The target was the ubiquitin-like modifier HUB1 from Saccharomyces cerevisiae.

Target sequence: MIEVVVNDRLGKKVRVKCLAEDSVGDFKKVLSLQIGTQPNKIVLQKGGSVLKDHISLEDYEVHDQTNLELYYL

Starting nanobody, numbered sequentially along the chain: ELQLVESGGGLVQAGGSLTVSCAASGFPVSSVVVGWSRQAPGKERELVAMILLDGETKYADTVEGRFTISRDNAKNTLYLQMNSLKPEDTAMYYCVAQVLVVDGDEEWIQEYWGQGTQVTVSG

A model of the two together, with the target as the first chain:
Amino acid sequence: MIEVVVNDRLGKKVRVKCLAEDSVGDFKKVLSLQIGTQPNKIVLQKGGSVLKDHISLEDYEVHDQTNLELYYL
Amino acid sequence: ELQLVESGGGLVQAGGSLTVSCAASGFPVSSVVVGWSRQAPGKERELVAMILLDGETKYADTVEGRFTISRDNAKNTLYLQMNSLKPEDTAMYYCVAQVLVVDGDEEWIQEYWGQGTQVTVSG
């Protein structure tokens, strides 16, 4: 179990508990429920690149306390 | 070519109001995510307001209730109405357009910025 920090870029940080093996898509579903949106209305970035839904968090080197940036669409 | 041109900045007393504008050309303002960011001297830029593709607006907590973002699609212009201004609102205000770019297997958010308009709040 890891905790990922998502910066909504409007001054709010959202903390999401997940497994490193989770896909980005499944992570976005959990995140979207927490912030009251739909997964297809957001994208996540790490290091200037959008994270693809079918790839795992660990493949993107997302670890405990990693910061991701959220962009609303 | 894509252009964003801000105007309407100026000096205003604390508690006052000011509207800044952004004229867009080269794309409809309704076709992308648009917003306003600001940068105070010696500080990092911060996003303060945005309009999403579905028309939903979002605000930073520091300005919510005081600032209102809007757009006029016929004039292709974005607005930020700022009320109850505080000295800490002093900053260069930038119009921003956010485009999701897809190039083969890579995706990123490309931002386009205007030159900015200075808002100075005294007192």

Every structure and outcome described here is a computed prediction, with no binding measurement behind it.

## Variant 1: position 105

Changing the binder's Asp105 to Gln, in CDR3, gave a variant that scored level with the starting design. Both residues hydrogen-bonded to the target's Lys52 through their own backbone, which may explain why removing the side chain's negative charge mattered so little.

Elsewhere, binder Met50 gained packing against target Tyr72, and binder Asp61 reached target Leu10 and Lys12, while binder Gln98 lost its hydrogen bond to the Tyr72 backbone. The starting design remained the incumbent, the design on which the next variant was built.

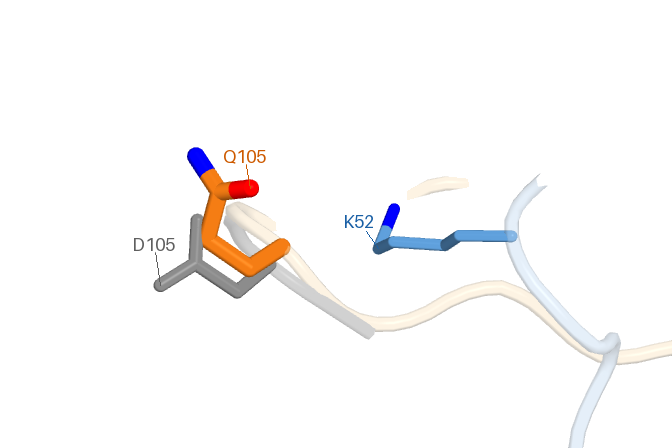
Asp105 to Gln beside target Lys52, with the old side chain in gray, the new one in orange and the target in blue. Throughout, dashed lines are the polar contacts of just the one model drawn; the text counts only contacts that most of the models share.

## Variant 2: positions 52, 98 and 101

Leu52 to Ala in CDR2, with Gln98 to Phe and Val101 to Ile in CDR3, scored about the same as the incumbent and was not kept. Leu52 had rested against the target's Tyr72, whereas the short alanine only grazed its Leu73. Phe98 preserved the packing on target Tyr71 but could not make glutamine's hydrogen bonds to Arg9 and the Tyr72 backbone. Position 101 had no lasting contact either way.

Binder Met50 took up contact with Tyr72, Glu107 formed a salt bridge with target Lys52, and Glu111 hydrogen-bonded to Tyr71. Gains and losses may have roughly cancelled.

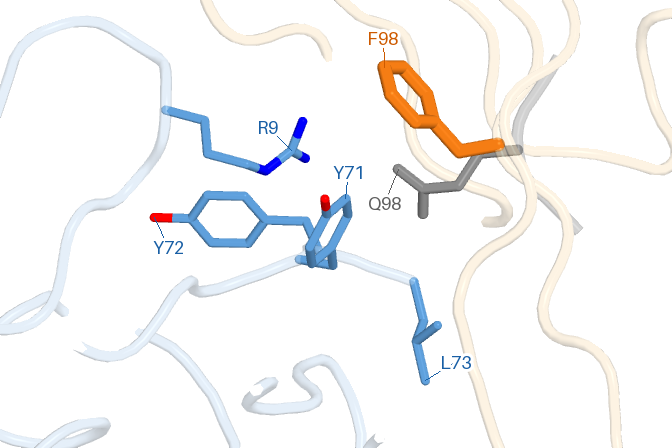
Gln98 to Phe, shown with target Arg9, Tyr71, Tyr72 and Leu73.

## Variant 3: position 52

On its own, Leu52 to Ala also scored even with the incumbent, which stayed in place. The leucine's contact with target Tyr72 disappeared again, and binder Met50 settled against that ring and target Leu10. Binder Leu53 gained a backbone hydrogen bond with target Leu73, although binder Gln98 lost its hydrogen bonds. The leucine at 52 appeared dispensable, perhaps because methionine could cover the same hydrophobic surface.

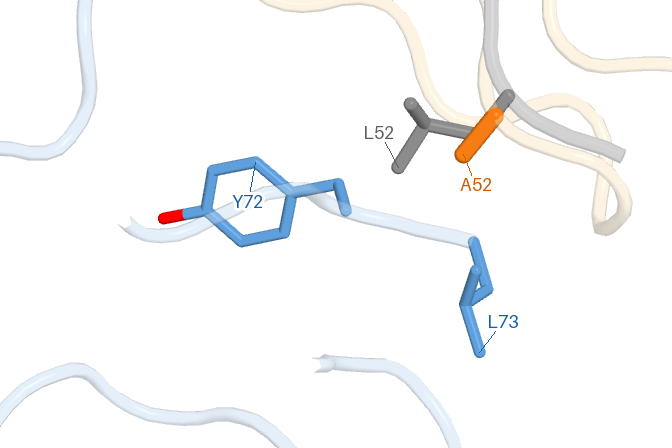
Leu52 to Ala near target Tyr72 and Leu73.

## Variant 4: positions 98 and 106

Gln98 to Phe and Glu106 to Arg, both in CDR3, together scored above the incumbent and were carried forward. Phe98 again gave up hydrogen bonds while laying an aromatic ring against target Tyr71. Glu106 had only brushed target Lys52, but arginine, a long hydrogen-bond donor, reached Ser49 and the backbone of Gly48 in a target loop. Binder Met50 also gained packing on target Leu10 and Tyr72.

Since Phe98 had brought no net gain in variant 2, Arg106 was a plausible contributor. Neither substitution was tested alone, however, so the credit belonged to the pair.

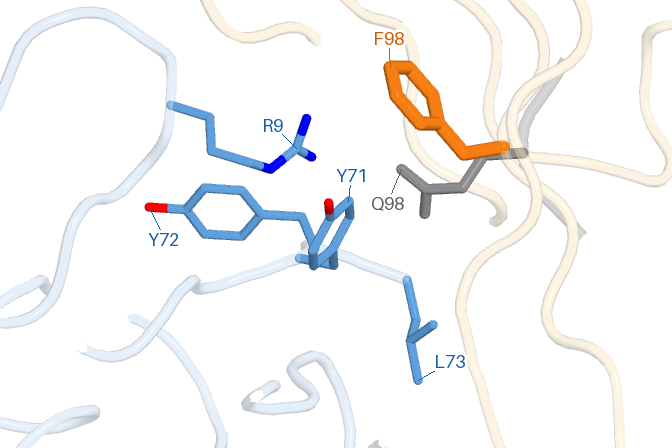
Gln98 to Phe among target Arg9, Tyr71, Tyr72 and Leu73.

## Variant 5: positions 56, 58 and 98

With Glu56 to Asp and Lys58 to Arg in CDR2, plus Phe98 to Leu in CDR3, the design scored far below the incumbent. Leu98 scarcely reached target Tyr71, suggesting that a smaller aliphatic group could not stand in for the ring. Lys58 had lain against target Leu10 and Tyr72. Arginine added a hydrogen bond to Tyr72 but left Leu10, and binder Met50 lost its hold on Tyr72.

Position 56 made no stable contact, so the lost packing around 58 and 98 was the likelier cause. None of the substitutions was retained.

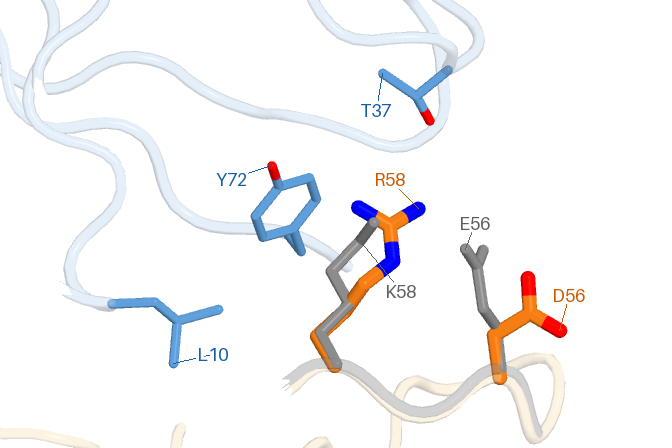
Lys58 to Arg and Glu56 to Asp, with target Leu10, Thr37 and Tyr72.

## Variant 6: positions 28, 52 and 102

Pro28 to Ala in CDR1, Leu52 to Ala in CDR2 and Val102 to Thr in CDR3 scored slightly above the incumbent, and all three were adopted. The contacts did not explain the gain. Positions 28 and 102 had no persistent contact before or after, Ala52 exchanged packing on target Tyr72 for a faint touch on Leu73, and binder Met50 slipped off target Leu10. An effect on loop conformation was possible but not demonstrated.

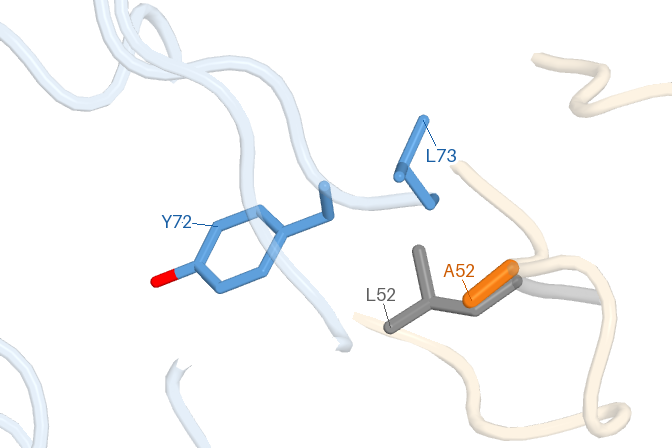
Leu52 to Ala, drawn with target Tyr72 and Leu73.

## Variant 7: positions 98, 102 and 103

The CDR3 substitutions Phe98 to Met, Thr102 back to Val and Asp103 to Leu scored far below the incumbent and were dropped. In the incumbent, Phe98 lay against target Arg9 and Tyr71; the flexible methionine held neither. Positions 102 and 103 remained without steady contacts. Binder Arg106 lost its hydrogen bonds to target Gly48 and Ser49, while Glu107 gained a salt bridge to target Lys52.

As in variant 5, removing the ring at 98 accompanied a large fall, though the other substitutions might also have disturbed the loop.

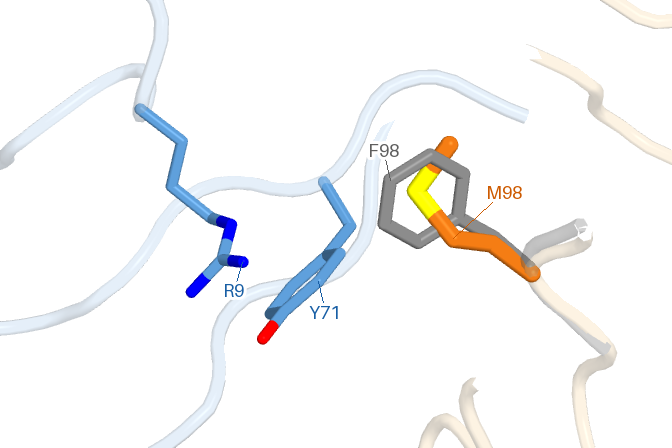
Phe98 to Met beside target Arg9 and Tyr71.

## Variant 8: positions 52 and 58

Pairing Ala52 to Tyr with Lys58 to Arg in CDR2 scored below the incumbent, so alanine and lysine stayed. Tyr52 and Arg58 both pressed against target Tyr72, while binder Met50 shifted from that ring to target Leu10. Binder Leu47 lost Leu10, and binder Ile109 lost target Val43. Two bulkier side chains may have crowded the area around Tyr72, adding a contact at the expense of established ones.

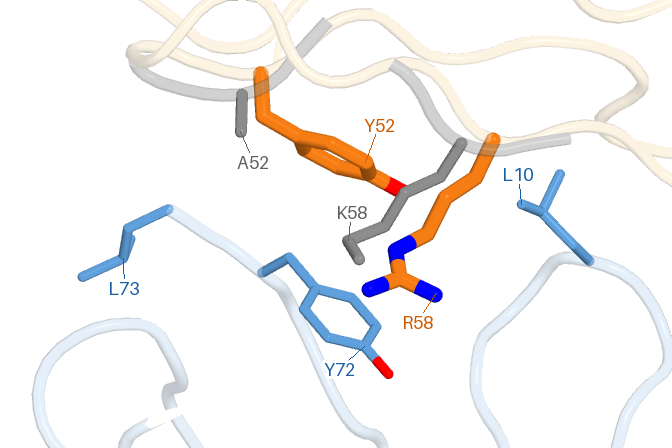
Lys58 to Arg and Ala52 to Tyr around target Leu10, Tyr72 and Leu73.

## Variant 9: positions 59 and 100

Tyr59 to Ile in CDR2 and Leu100 to Tyr in CDR3 scored on a par with the incumbent and were not carried forward. Position 59 only skimmed target Leu10 in either form. The larger Tyr100 turned a marginal contact into packing on target Val43 and Val50, and binder Met50 and Asp61 gained contacts with Leu10.

Against this, binder Arg106 lost its hydrogen bonds to target Gly48 and Ser49. Either the new contacts compensated, or those bonds were not essential.

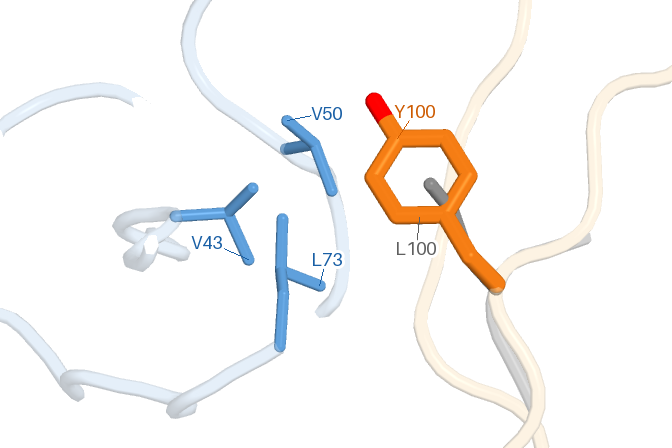
Leu100 to Tyr with target Val43, Val50 and Leu73.

## Variant 10: position 33

Val33 to Pro, a lone substitution in CDR1, scored slightly above the incumbent and replaced it. Both residues sat against target Leu73, and no contacts changed elsewhere. The small gain could be assigned to proline, but the contacts offered no reason for it. Its ring restricts the backbone and may have steadied the loop in a suitable shape.

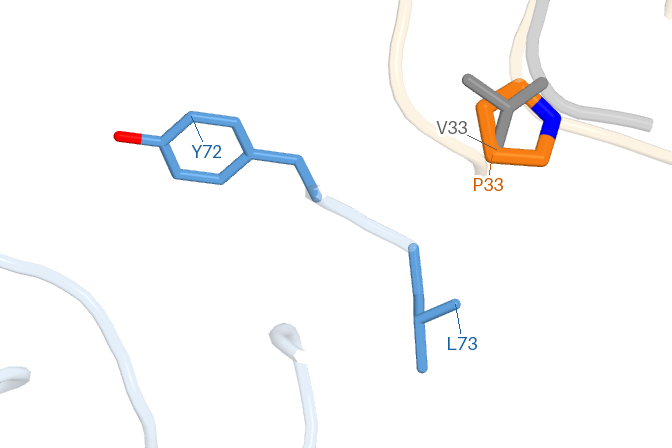
Val33 to Pro next to target Tyr72 and Leu73.

## Variant 11: positions 59, 106 and 109

A variant combining Tyr59 to Phe in CDR2 with Arg106 to Tyr and Ile109 to Tyr in CDR3 scored far below the incumbent and was discarded. Phe59 stayed at the margin of target Leu10. Tyr106 made no stable contact, forfeiting arginine's bonds to target Gly48 and Ser49.

Ile109 had fitted against Val43, Gln45 and Tyr71 on the target's strands. Tyrosine kept the backbone bond to Gln45 but lost the packing there, spreading onto Val50 and Leu73, while binder Leu53 lost its backbone bond to Leu73. The ring may have been too large for the site, although its effect could not be separated from that of losing Arg106.

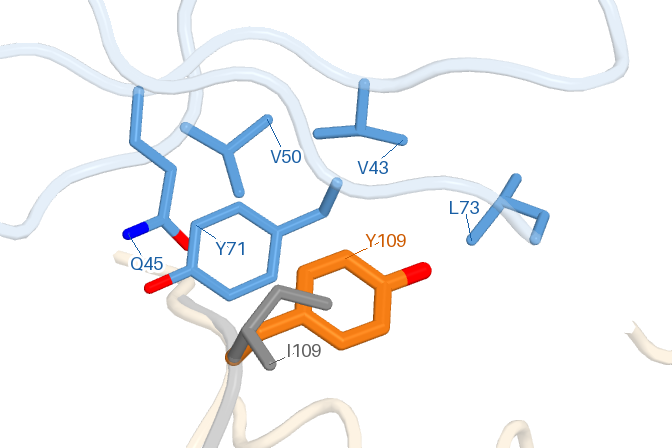
Ile109 to Tyr, shown with target Val43, Gln45, Val50, Tyr71 and Leu73.

## Variant 12: positions 33 and 58

Returning Pro33 to Val while changing Lys58 to Arg scored below the incumbent, which was retained. Val33 still touched target Leu73. Arg58 kept target Tyr72 but lost Leu10, which binder Ala60 picked up, and binder Leu53 lost its backbone bond to Leu73.

Undoing the proline probably accounted for some of the decline. Arg58 had also appeared in variants 5 and 8, suggesting that its broad guanidinium group fitted less well than lysine's slimmer tip, but it was never tested alone.

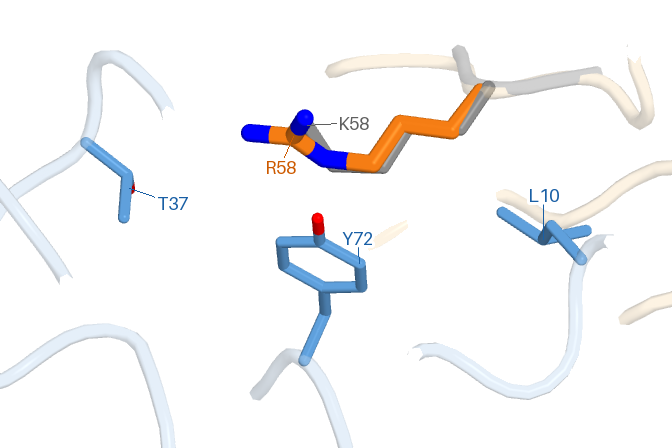
Lys58 to Arg with target Leu10, Thr37 and Tyr72.

## Variant 13: positions 54 and 108

Asp54 to His in CDR2 and Trp108 to Ile in CDR3 scored far below the incumbent, and neither was kept. Aspartate had formed a salt bridge with target Lys41; histidine, lacking the negative charge, hardly met it. Position 108 only brushed target Gln45, Gly48 and Val50 in either form. Even so, its neighbor Arg106 lost the bond to Gly48, Ile109 lost target Val43, and binder Leu53 stopped packing on target Leu73.

The broken charge pair was one likely cost. Tryptophan may also have supported the shape of CDR3 despite making little direct contact.

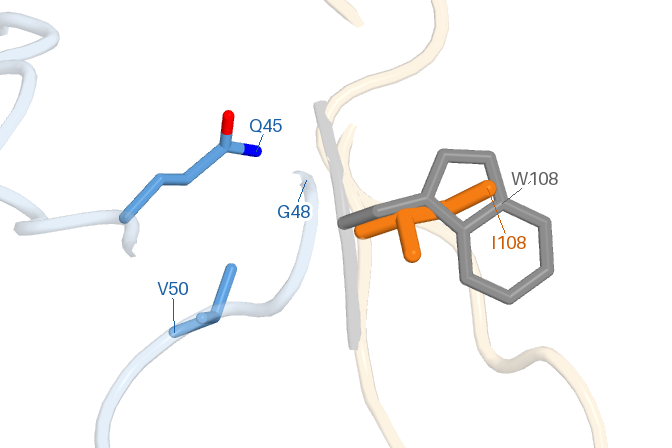
Trp108 to Ile near target Gln45, Gly48 and Val50.

## Variant 14: positions 106 and 107

Together, Arg106 to Ala and Glu107 to Tyr in CDR3 scored far below the incumbent and were set aside. Alanine had no side-chain donor for target Gly48 or Ser49. Tyr107 preserved the backbone bond and packing with target Val50 and added packing on Lys52. Losing arginine's bonds was a plausible cause, but variant 9 had lost them without a net penalty, so removing the negative charge near Lys52 may also have counted.

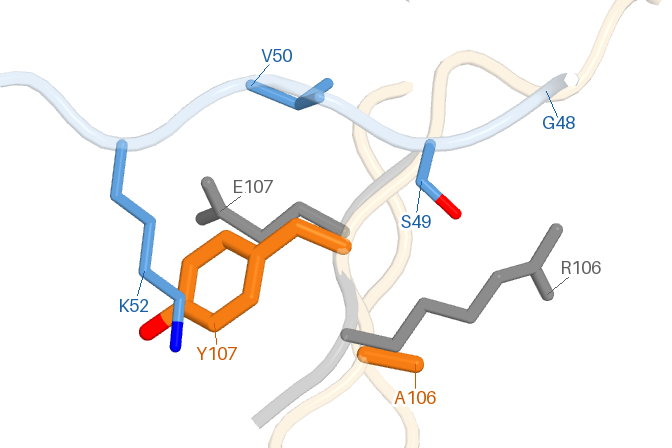
Glu107 to Tyr and Arg106 to Ala alongside target Gly48, Ser49, Val50 and Lys52.

## The final design and what HUB1 favored

Variant 10 was the best overall, scoring far above the starting design with a confidently predicted interface. It carried Pro28 to Ala, Val33 to Pro, Leu52 to Ala, Gln98 to Phe, Val102 to Thr and Glu106 to Arg.

Final sequence: ELQLVESGGGLVQAGGSLTVSCAASGFAVSSVPVGWSRQAPGKERELVAMIALDGETKYADTVEGRFTISRDNAKNTLYLQMNSLKPEDTAMYYCVAFVLVTDGDREWIQEYWGQGTQVTVSG

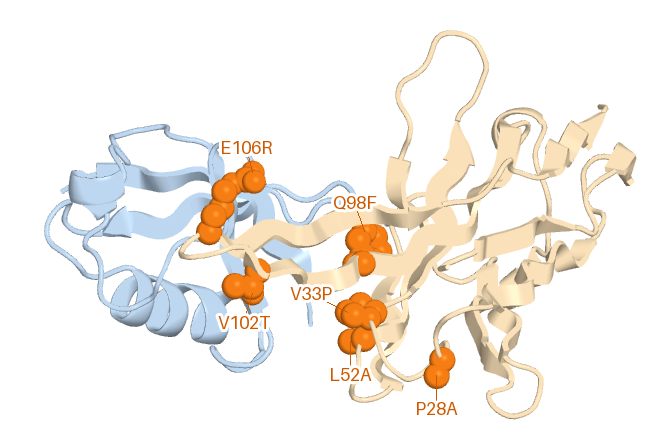
The whole final complex, with the target in pale blue, the binder in pale orange and side chains that differ from the start as orange spheres.

In CDR3, the predictions favored an aromatic ring at 98 against target Tyr71, a long hydrogen-bond donor such as arginine at 106 for Gly48 and Ser49, and a compact hydrophobic residue at 109 against Val43, Gln45 and Tyr71. Backbone hydrogen bonds from binder positions 105, 107 and 109 held this loop along the target and survived the side-chain changes tried there.

Elsewhere, they favored proline at 33 and Leu53 beside target Leu73, an acidic residue at 54 opposite Lys41, and binder Leu47, Met50 and Lys58 over the surface formed by Arg9, Leu10 and Tyr72. Alanine sufficed at 52, and binder Asp61 paired with target Lys12 in the final model.

The predictions disfavored designs with leucine or methionine at 98, arginine at 58, or tyrosine at 52, 107 or 109, and those that gave up Asp54, Arg106 or Trp108. Each of these warnings came from combined substitutions, so the individual costs remained uncertain. Added contacts did not help when established ones were lost in exchange.